A binder for the DUF1491 family protein of Parvularcula bermudensis has two kinds of chemistry to satisfy at once. The site offers a broad spread of aliphatic and aromatic side chains to bury, but also backbone groups and acidic residues that need polar partners once water is pushed aside. Our candidate is a 66-residue minibinder. All structures and binding outcomes here come from computation, and none has been measured.

The target sequence: MTSLKRIVEARGDFFTIVKQGHPEAGVIHVIVGHRGAWTLISEGAGGWVLRLETTARDEIDRTLEREARFDPDHWAIEIEGRLSLDDLAAMI

The starting binder: RVVIPLEDFRAIVRALVAARTGRPASPEDERRVRAVLERLKSEYPGKRNFRFYFEGDNVVLEPEDN

Predicted starting complex, target first:
């Protein structure tokens, strides 16, 4: 018996480092994926900014490619799977 | 595997919620998020994919195939 995670259920959602950035610099971008819907959220001067919501992952990728021209040291991480942004918010 | 306090994961979630509501950034939350990312890089250099799950007051991140 195990109350511990199984490969399927214990694996939960994915956490992916899409791009490794610079520890002391580089804006953090977070991609949230759920049921084919993608949300891009970025650090900004006045706070975290909702940049984009789309069903076309290519739009996320192109946006971050453009961002990399200005900030090649940025971080990009992705949370994707069964948990929506609303689900995550409820867990805090 | 990497085990982080739930509060560190909450920093990521608070950032996401703040973005939706237009709330100001928390420098403490930004620092916590960077620390998590650096820890994953340090403990698993070159690994990019992790599964995560909740365990008590912690979040467990287990490396996956890239």
């Amino acid at each position: 018996m195990t109350s511990l995670k199984r490969i399927v259920e214990a694996r939960g959602d994915f956490f992916t480092i899409v791009k490794q950035g610079h520890p002391e610099a580089g804006v953090i971008h977070v991609i949230v994926g759920h049921r084919g819907a993608w949300t891009l959220i970025s650090e900004g001067a006045g706070g975290w900014v909702l940049r984009l919501e789309t069903t076309a992952r290519d739009e996320i990728d192109r946006t971050l490619e453009r961002e990399a021209r200005f900030d090649p040291d940025h971080w990009a991480i992705e949370i994707e799977g069964r948990l929506s942004l609303d689900d995550l918010a409820a867990m805090i | 595997r990497v085990v982080i306090p739930l509060e560190d994961f909450r920093a990521i979630v608070r950032a996401l919620v703040a973005a939706r509501t237009g709330r100001p950034a928390s420098p403490e939350d930004e620092r916590r998020v960077r620390a998590v990312l650096e820890r994953l890089k340090s403990e698993y250099p070159g690994k990019r994919n992790f599964r995560f799950y909740f365990e008590g007051d912690n979040v467990v991140l287990e490396p996956e195939d890239n």

In the starting model, the binder's first helix lies against target I41, W48, L85, L88 and I92. Its second helix covers target F15, I28, W75 and I77, while its second strand and the preceding loop pair with the target backbone at D13, F15 and I17. Each mutant is made from, and compared with, the best design so far, which we call the template.

Does predicted binding survive R48N and F54L intact? Yes, it is about the same. In the binder's loop, asparagine loses arginine's extra hydrogen bonds to the backbone of target I17 and V18 but keeps the main-chain pairing with I17. On the second strand, L54 trades target M91 for K5 and V8. The starting design remains the template.

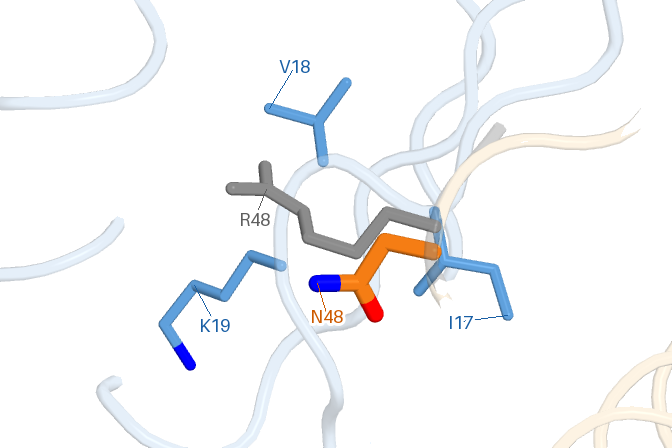
R48N beside target I17, V18 and K19, with the old side chain gray, the new one orange and target residues blue. Throughout, dashed lines are the polar contacts of just the one model drawn; only those that persist from model to model count as bonds in the text.

Are R51D and F52Y expected to enhance or reduce affinity? Neither, so the template stays. The binder does sit differently, though. These strand residues leave the area around target F14: D51 forms a salt bridge with target R35, and Y52 hydrogen-bonds to the target backbone at E80 and G81. The new contacts may roughly compensate for the old.

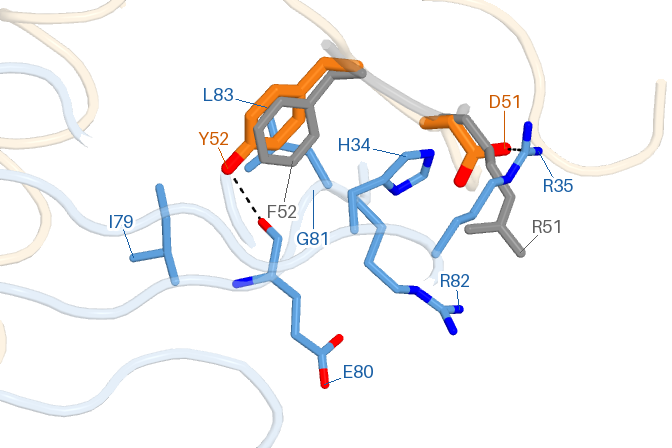
R51D and F52Y with target H34, R35, E80 and G81.

True or false: with R10K and R48N, the binder is predicted to bind less well than the template? False; it is predicted to bind better, and both changes carry forward. On the first helix, K10 rests against target I92 as arginine did, and binder R14 now joins it. N48 retains its backbone bond and packing with target I17. These small differences do not reveal which change matters.

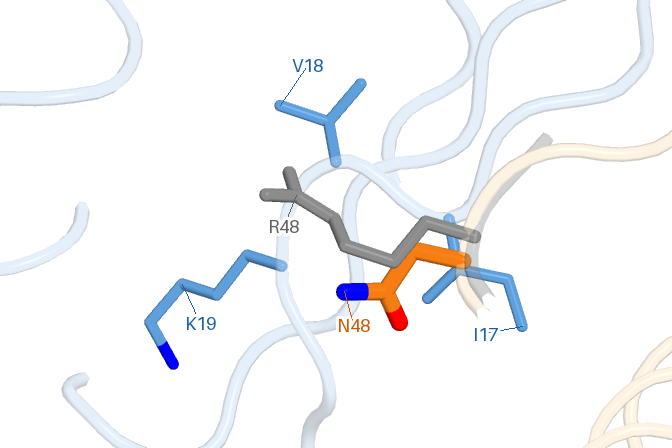
R48N alongside target I17, V18 and K19.

Would one anticipate weaker predicted binding from the V17I and A25P mutant? Yes, weaker binding is predicted. The binder shifts, taking position 17 on the first helix from target A89 and I92 to I28, W75 and I77. In the loop, proline gives up alanine's contact with target W48 and only grazes M91. Either added bulk or a stiffer loop could be responsible.

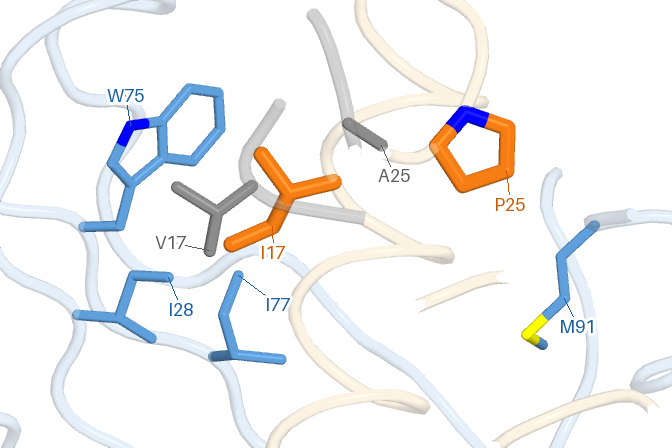
V17I and A25P with target I28, W75, I77 and M91.

What happens to predicted affinity with V17I and K41L? It falls. This time I17 stays on target A89 and I92, although binder R14 loses its contact with I92. On the second helix, L41 keeps target Q20 and adds I17 and W75. That extra packing looks useful, so the contacts do not readily explain the decline.

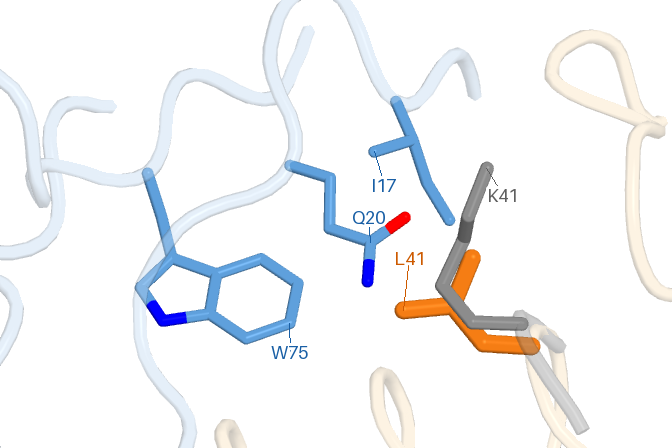
K41L among target I17, Q20 and W75.

Does modelled binding hold up under L6I and L16V? Yes, and it improves, making this mutant the template. Both changes are on the first helix. Position 6 only brushes target M91, before and after. V16 keeps target V32 and I41 while releasing V30 and L85, and binder F9 gains target I79. A smaller residue at 16 may let the helix settle more comfortably, though its effect cannot be separated from that of L6I.

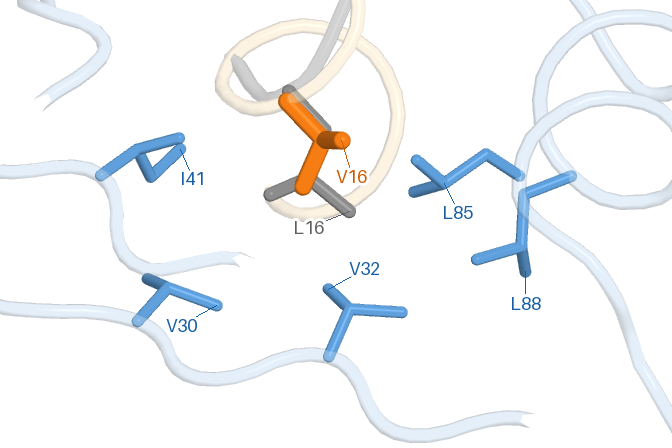
L16V with target V30, V32, I41, L85 and L88.

Should we expect K10V and E30N to raise or lower affinity? They are expected to lower it. V10 still touches target I92. On the second helix, N30 replaces a close approach between like charges with a hydrogen bond to target E43, which ought to help. The contacts leave this loss unexplained, although valine's poor fit to helical backbones might contribute.

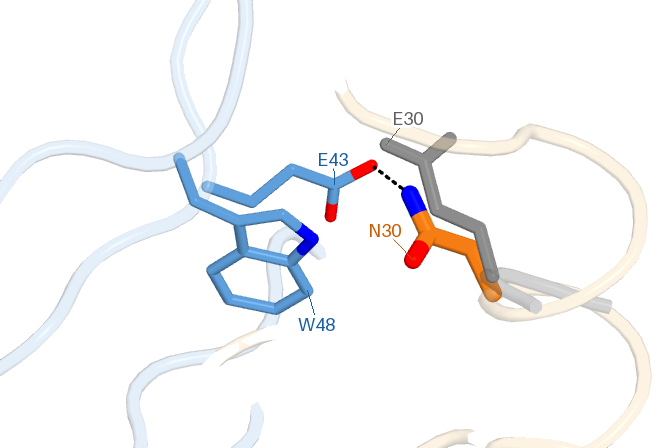
E30N near target E43 and W48.

True or false: R20K with D65P weakens predicted binding? True, and by a wide margin. R20, on the first helix, had a salt bridge to target E53 and lay against L85. In a rearranged complex, K20 pairs with target D13 and touches F15 and I17. Binder loop position 65 has no lasting target contact in either form, so any effect of proline is presumably indirect.

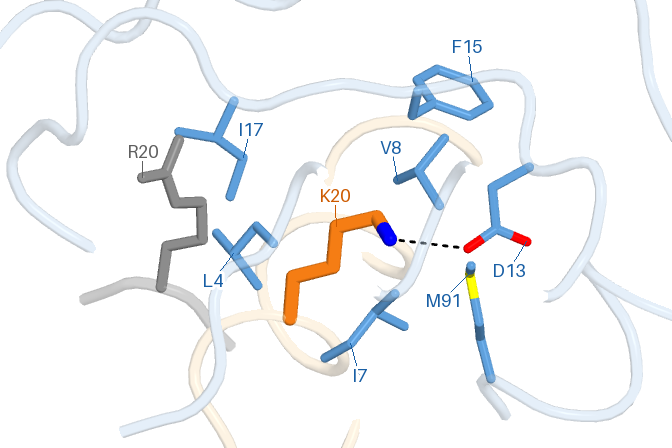
R20K with target D13, F15 and I17.

Would a mutant with I12F, L37W and K41E be expected to bind less well than the template? Yes, much weaker binding is predicted. F12 on the first helix extends from target F15 to I77 and I79. On the second helix, W37 loses target F15 and I77 and takes over I17, Q20 and W75, the patch K41 had covered, while E41 hardly reaches Q20. Two larger rings may crowd the interface, and glutamate probably suits that largely nonpolar patch poorly.

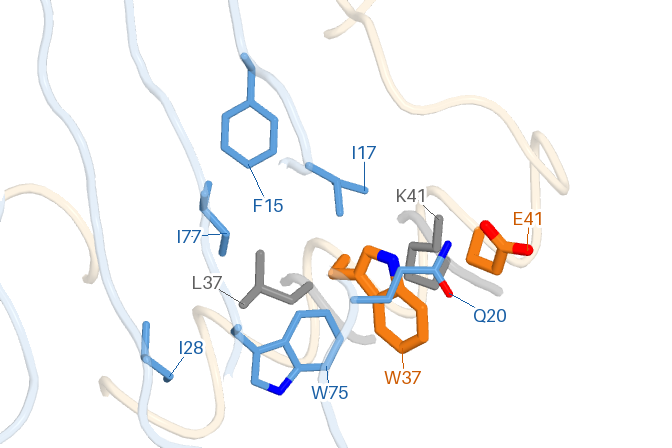
L37W and K41E with target F15, I17, Q20, W75 and I77.

How does predicted affinity respond to F50I and L61V? It falls steeply. In the template, F50 on the second strand and L61 on the third both lean on target F15, and F50 also pairs with its backbone. The mutant docks differently, with I50 at target L83 and L85 and V61 lacking a stable partner. Shrinking both side chains plausibly undermines the packing around target F15.

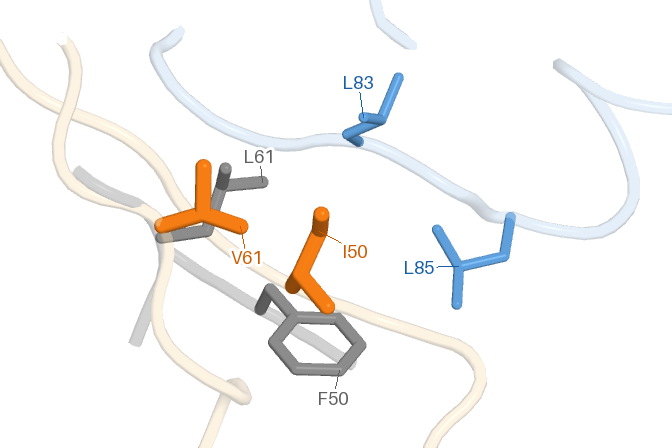
F50I and L61V with target L83 and L85.

Does computed binding come through N48R and F54I intact? No, it weakens greatly. As the binder shifts, the restored arginine leaves target I17 for a backbone bond with L85 and a salt bridge with D86. Binder position 54 exchanges target V8, L83 and M91 for I41. Arginine was compatible with the starting arrangement, which casts suspicion on F54I without proving the case.

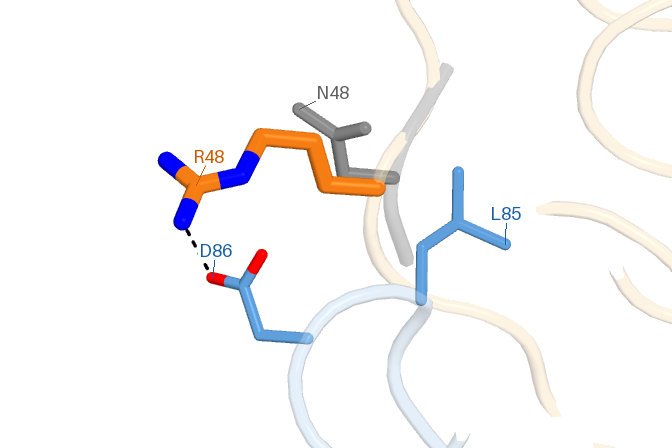
N48R beside target L85 and D86.

Is the combination of F50L and Y53M expected to enhance or reduce affinity? It is expected to reduce it sharply. Binder position 50 again abandons target F15 for the L83 backbone and L85 in a different docking, and its strand neighbor at 53 loses target R11. Two aliphatic replacements have now behaved alike, hinting that the ring at 50 matters, although neither was tested alone.

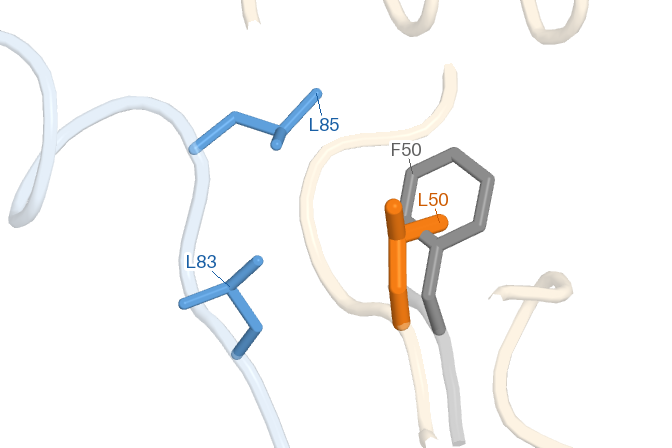
F50L beside target L83 and L85.

True or false: with K10L, V16L and A25H, modelled binding no longer matches the template's? True, it is far weaker. The first helix lands elsewhere, moving position 10 from target I92 to I41 and W48, and position 16 from target V32 and I41 to F14, F15 and M91. H25 loses the loop's contact with target G47. No single change can be blamed.

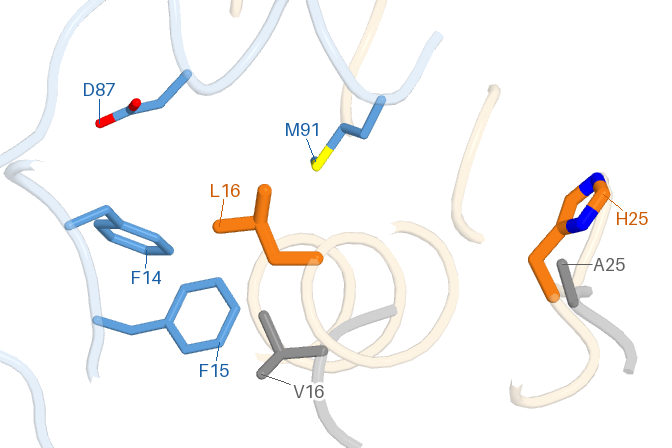
V16L and A25H with target F14, F15, D87 and M91.

Would one expect V33I and F54L to loosen the binder's grip? Yes, weaker binding is expected. The complex rearranges, with position 33 on the second helix leaving target I28 for L88, M91 and I92, and L54 moving to target V32, T39 and I41. F54L was tolerated earlier, so the cause may be the extra bulk at 33 or the combination in this template.

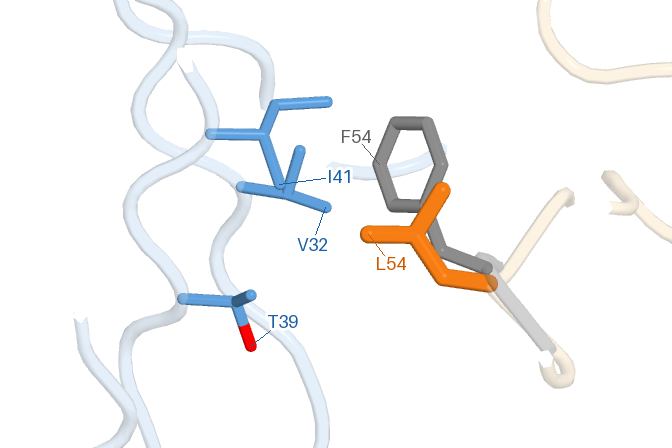
F54L with target V32, T39 and I41.

Where does predicted affinity go with R20K, E30A and K41L? It rises, and all three changes enter the template. K20 preserves the salt bridge to target E53, while A30 removes a negative charge beside target E43. L41 covers target I17, Q20 and W75 as lysine did, but without a charge to accommodate. Less repulsion and easier burial are plausible reasons. Still, R20K and K41L each appeared in a poorer mutant, so accompanying changes evidently matter.

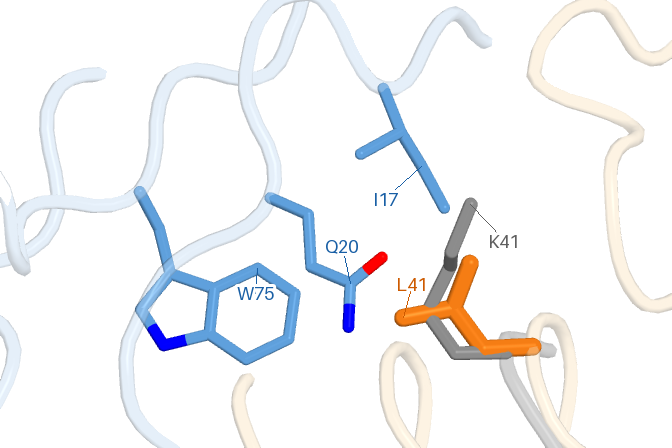
K41L next to target I17, Q20 and W75.

Does predicted binding survive V13I, V16L and L41Q? No, it weakens severely, and the binder adopts another orientation. On the first helix, position 13 moves from target L88 and I92 to I28 and V30, and L16 ends up at target F15 and M91. Q41 loses the patch around target W75. Enlarging two neighbors on one helical face may spoil the fit, and the polar glutamine could add to the cost.

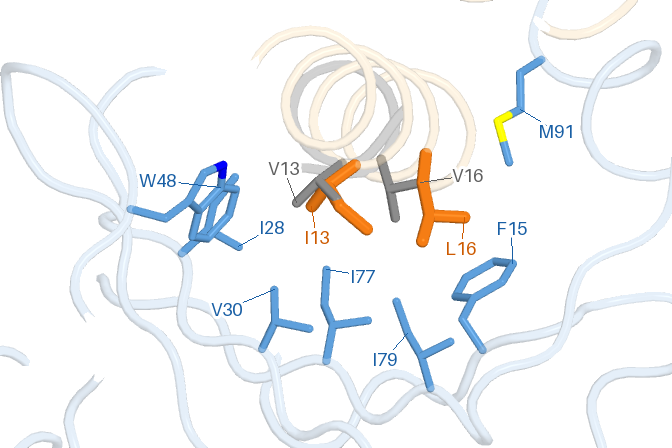
V13I and V16L with target F15, I28, V30 and M91.

Are R34V and R51V expected to strengthen or weaken binding? They are expected to do neither, and the template is kept. On the second helix, V34 forfeits a salt bridge with target E43 and a hydrogen bond to G26, but keeps I28 and adds P23 and W75. V51 lies against target F14 as arginine did. Nonpolar packing seems able to offset the lost polar contacts.

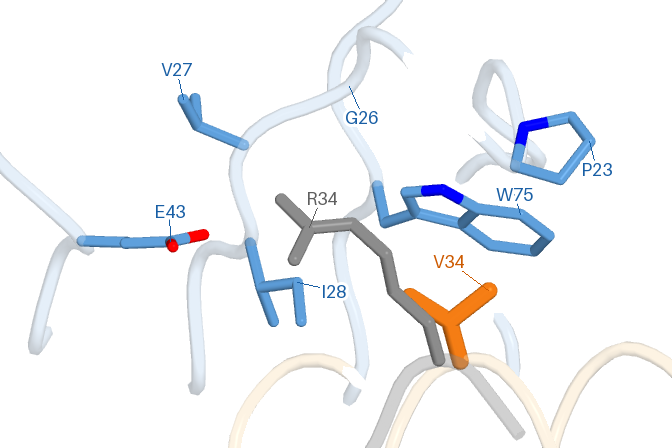
R34V with target P23, G26, I28, E43 and W75.

True or false: A19S and F54I leave predicted binding below the template's? True, it is lower. S19 on the first helix keeps alanine's neighbors, target I41, W48, V49 and L50, but puts a hydroxyl among these nonpolar groups. I54 loses target L83 and only skims M91. Either a poorly satisfied hydroxyl or thinner strand packing could account for the drop.

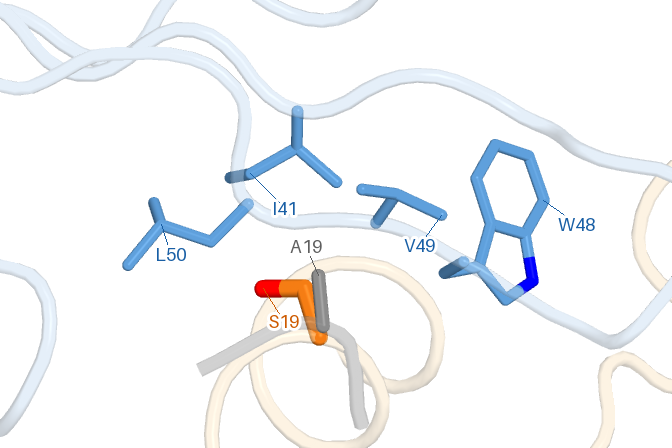
A19S among target I41, W48, V49 and L50.

The best design overall is the template carrying L6I, R10K, L16V, R20K, E30A, K41L and R48N. It is predicted to bind far better than the starting binder, and its interface is modelled with confidence.

Its sequence: RVVIPIEDFKAIVRAVVAAKTGRPASPEDARRVRAVLERLLSEYPGKNNFRFYFEGDNVVLEPEDN

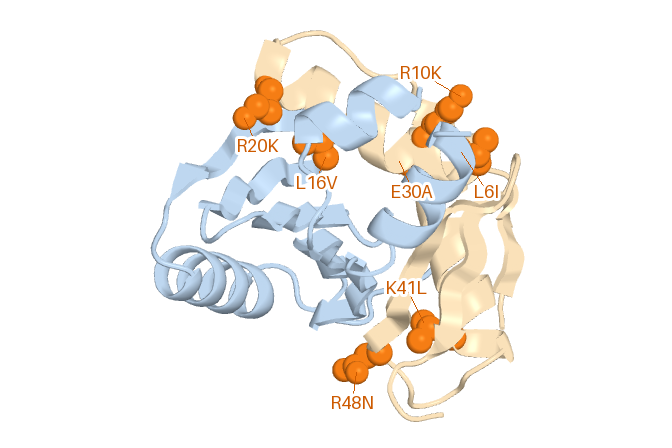
The whole final complex, with the target pale blue, the binder pale orange and side chains that differ from the start as orange spheres.

So what does this target want? The predictions favor a strand and loop that pair with the target backbone at D13, F15 and I17, supported by aromatic side chains at binder positions 50, 52 and 54. Target F15 is the hub, surrounded by binder I12, L37, L40, F50, F52 and L61. A short asparagine is enough at binder position 48, where the main chain supplies the hydrogen bond.

On the first helix, they favor compact nonpolar residues: valines at 13, 16 and 17 and alanine at 19, with a positive charge at 20 facing target E53. On the second, they favor leucines at 37 and 41 against target I17 and W75, together with a small, neutral alanine at 30 near target E43. Binder positions 34 and 51 accept either arginine or valine.

The predictions argue against adding bulk to the buried helical faces, putting a hydroxyl at 19 or glutamate at 41, removing the ring at 50, and placing isoleucine at 54. Because every mutant combined changes, each of these preferences is an inference rather than an isolated effect.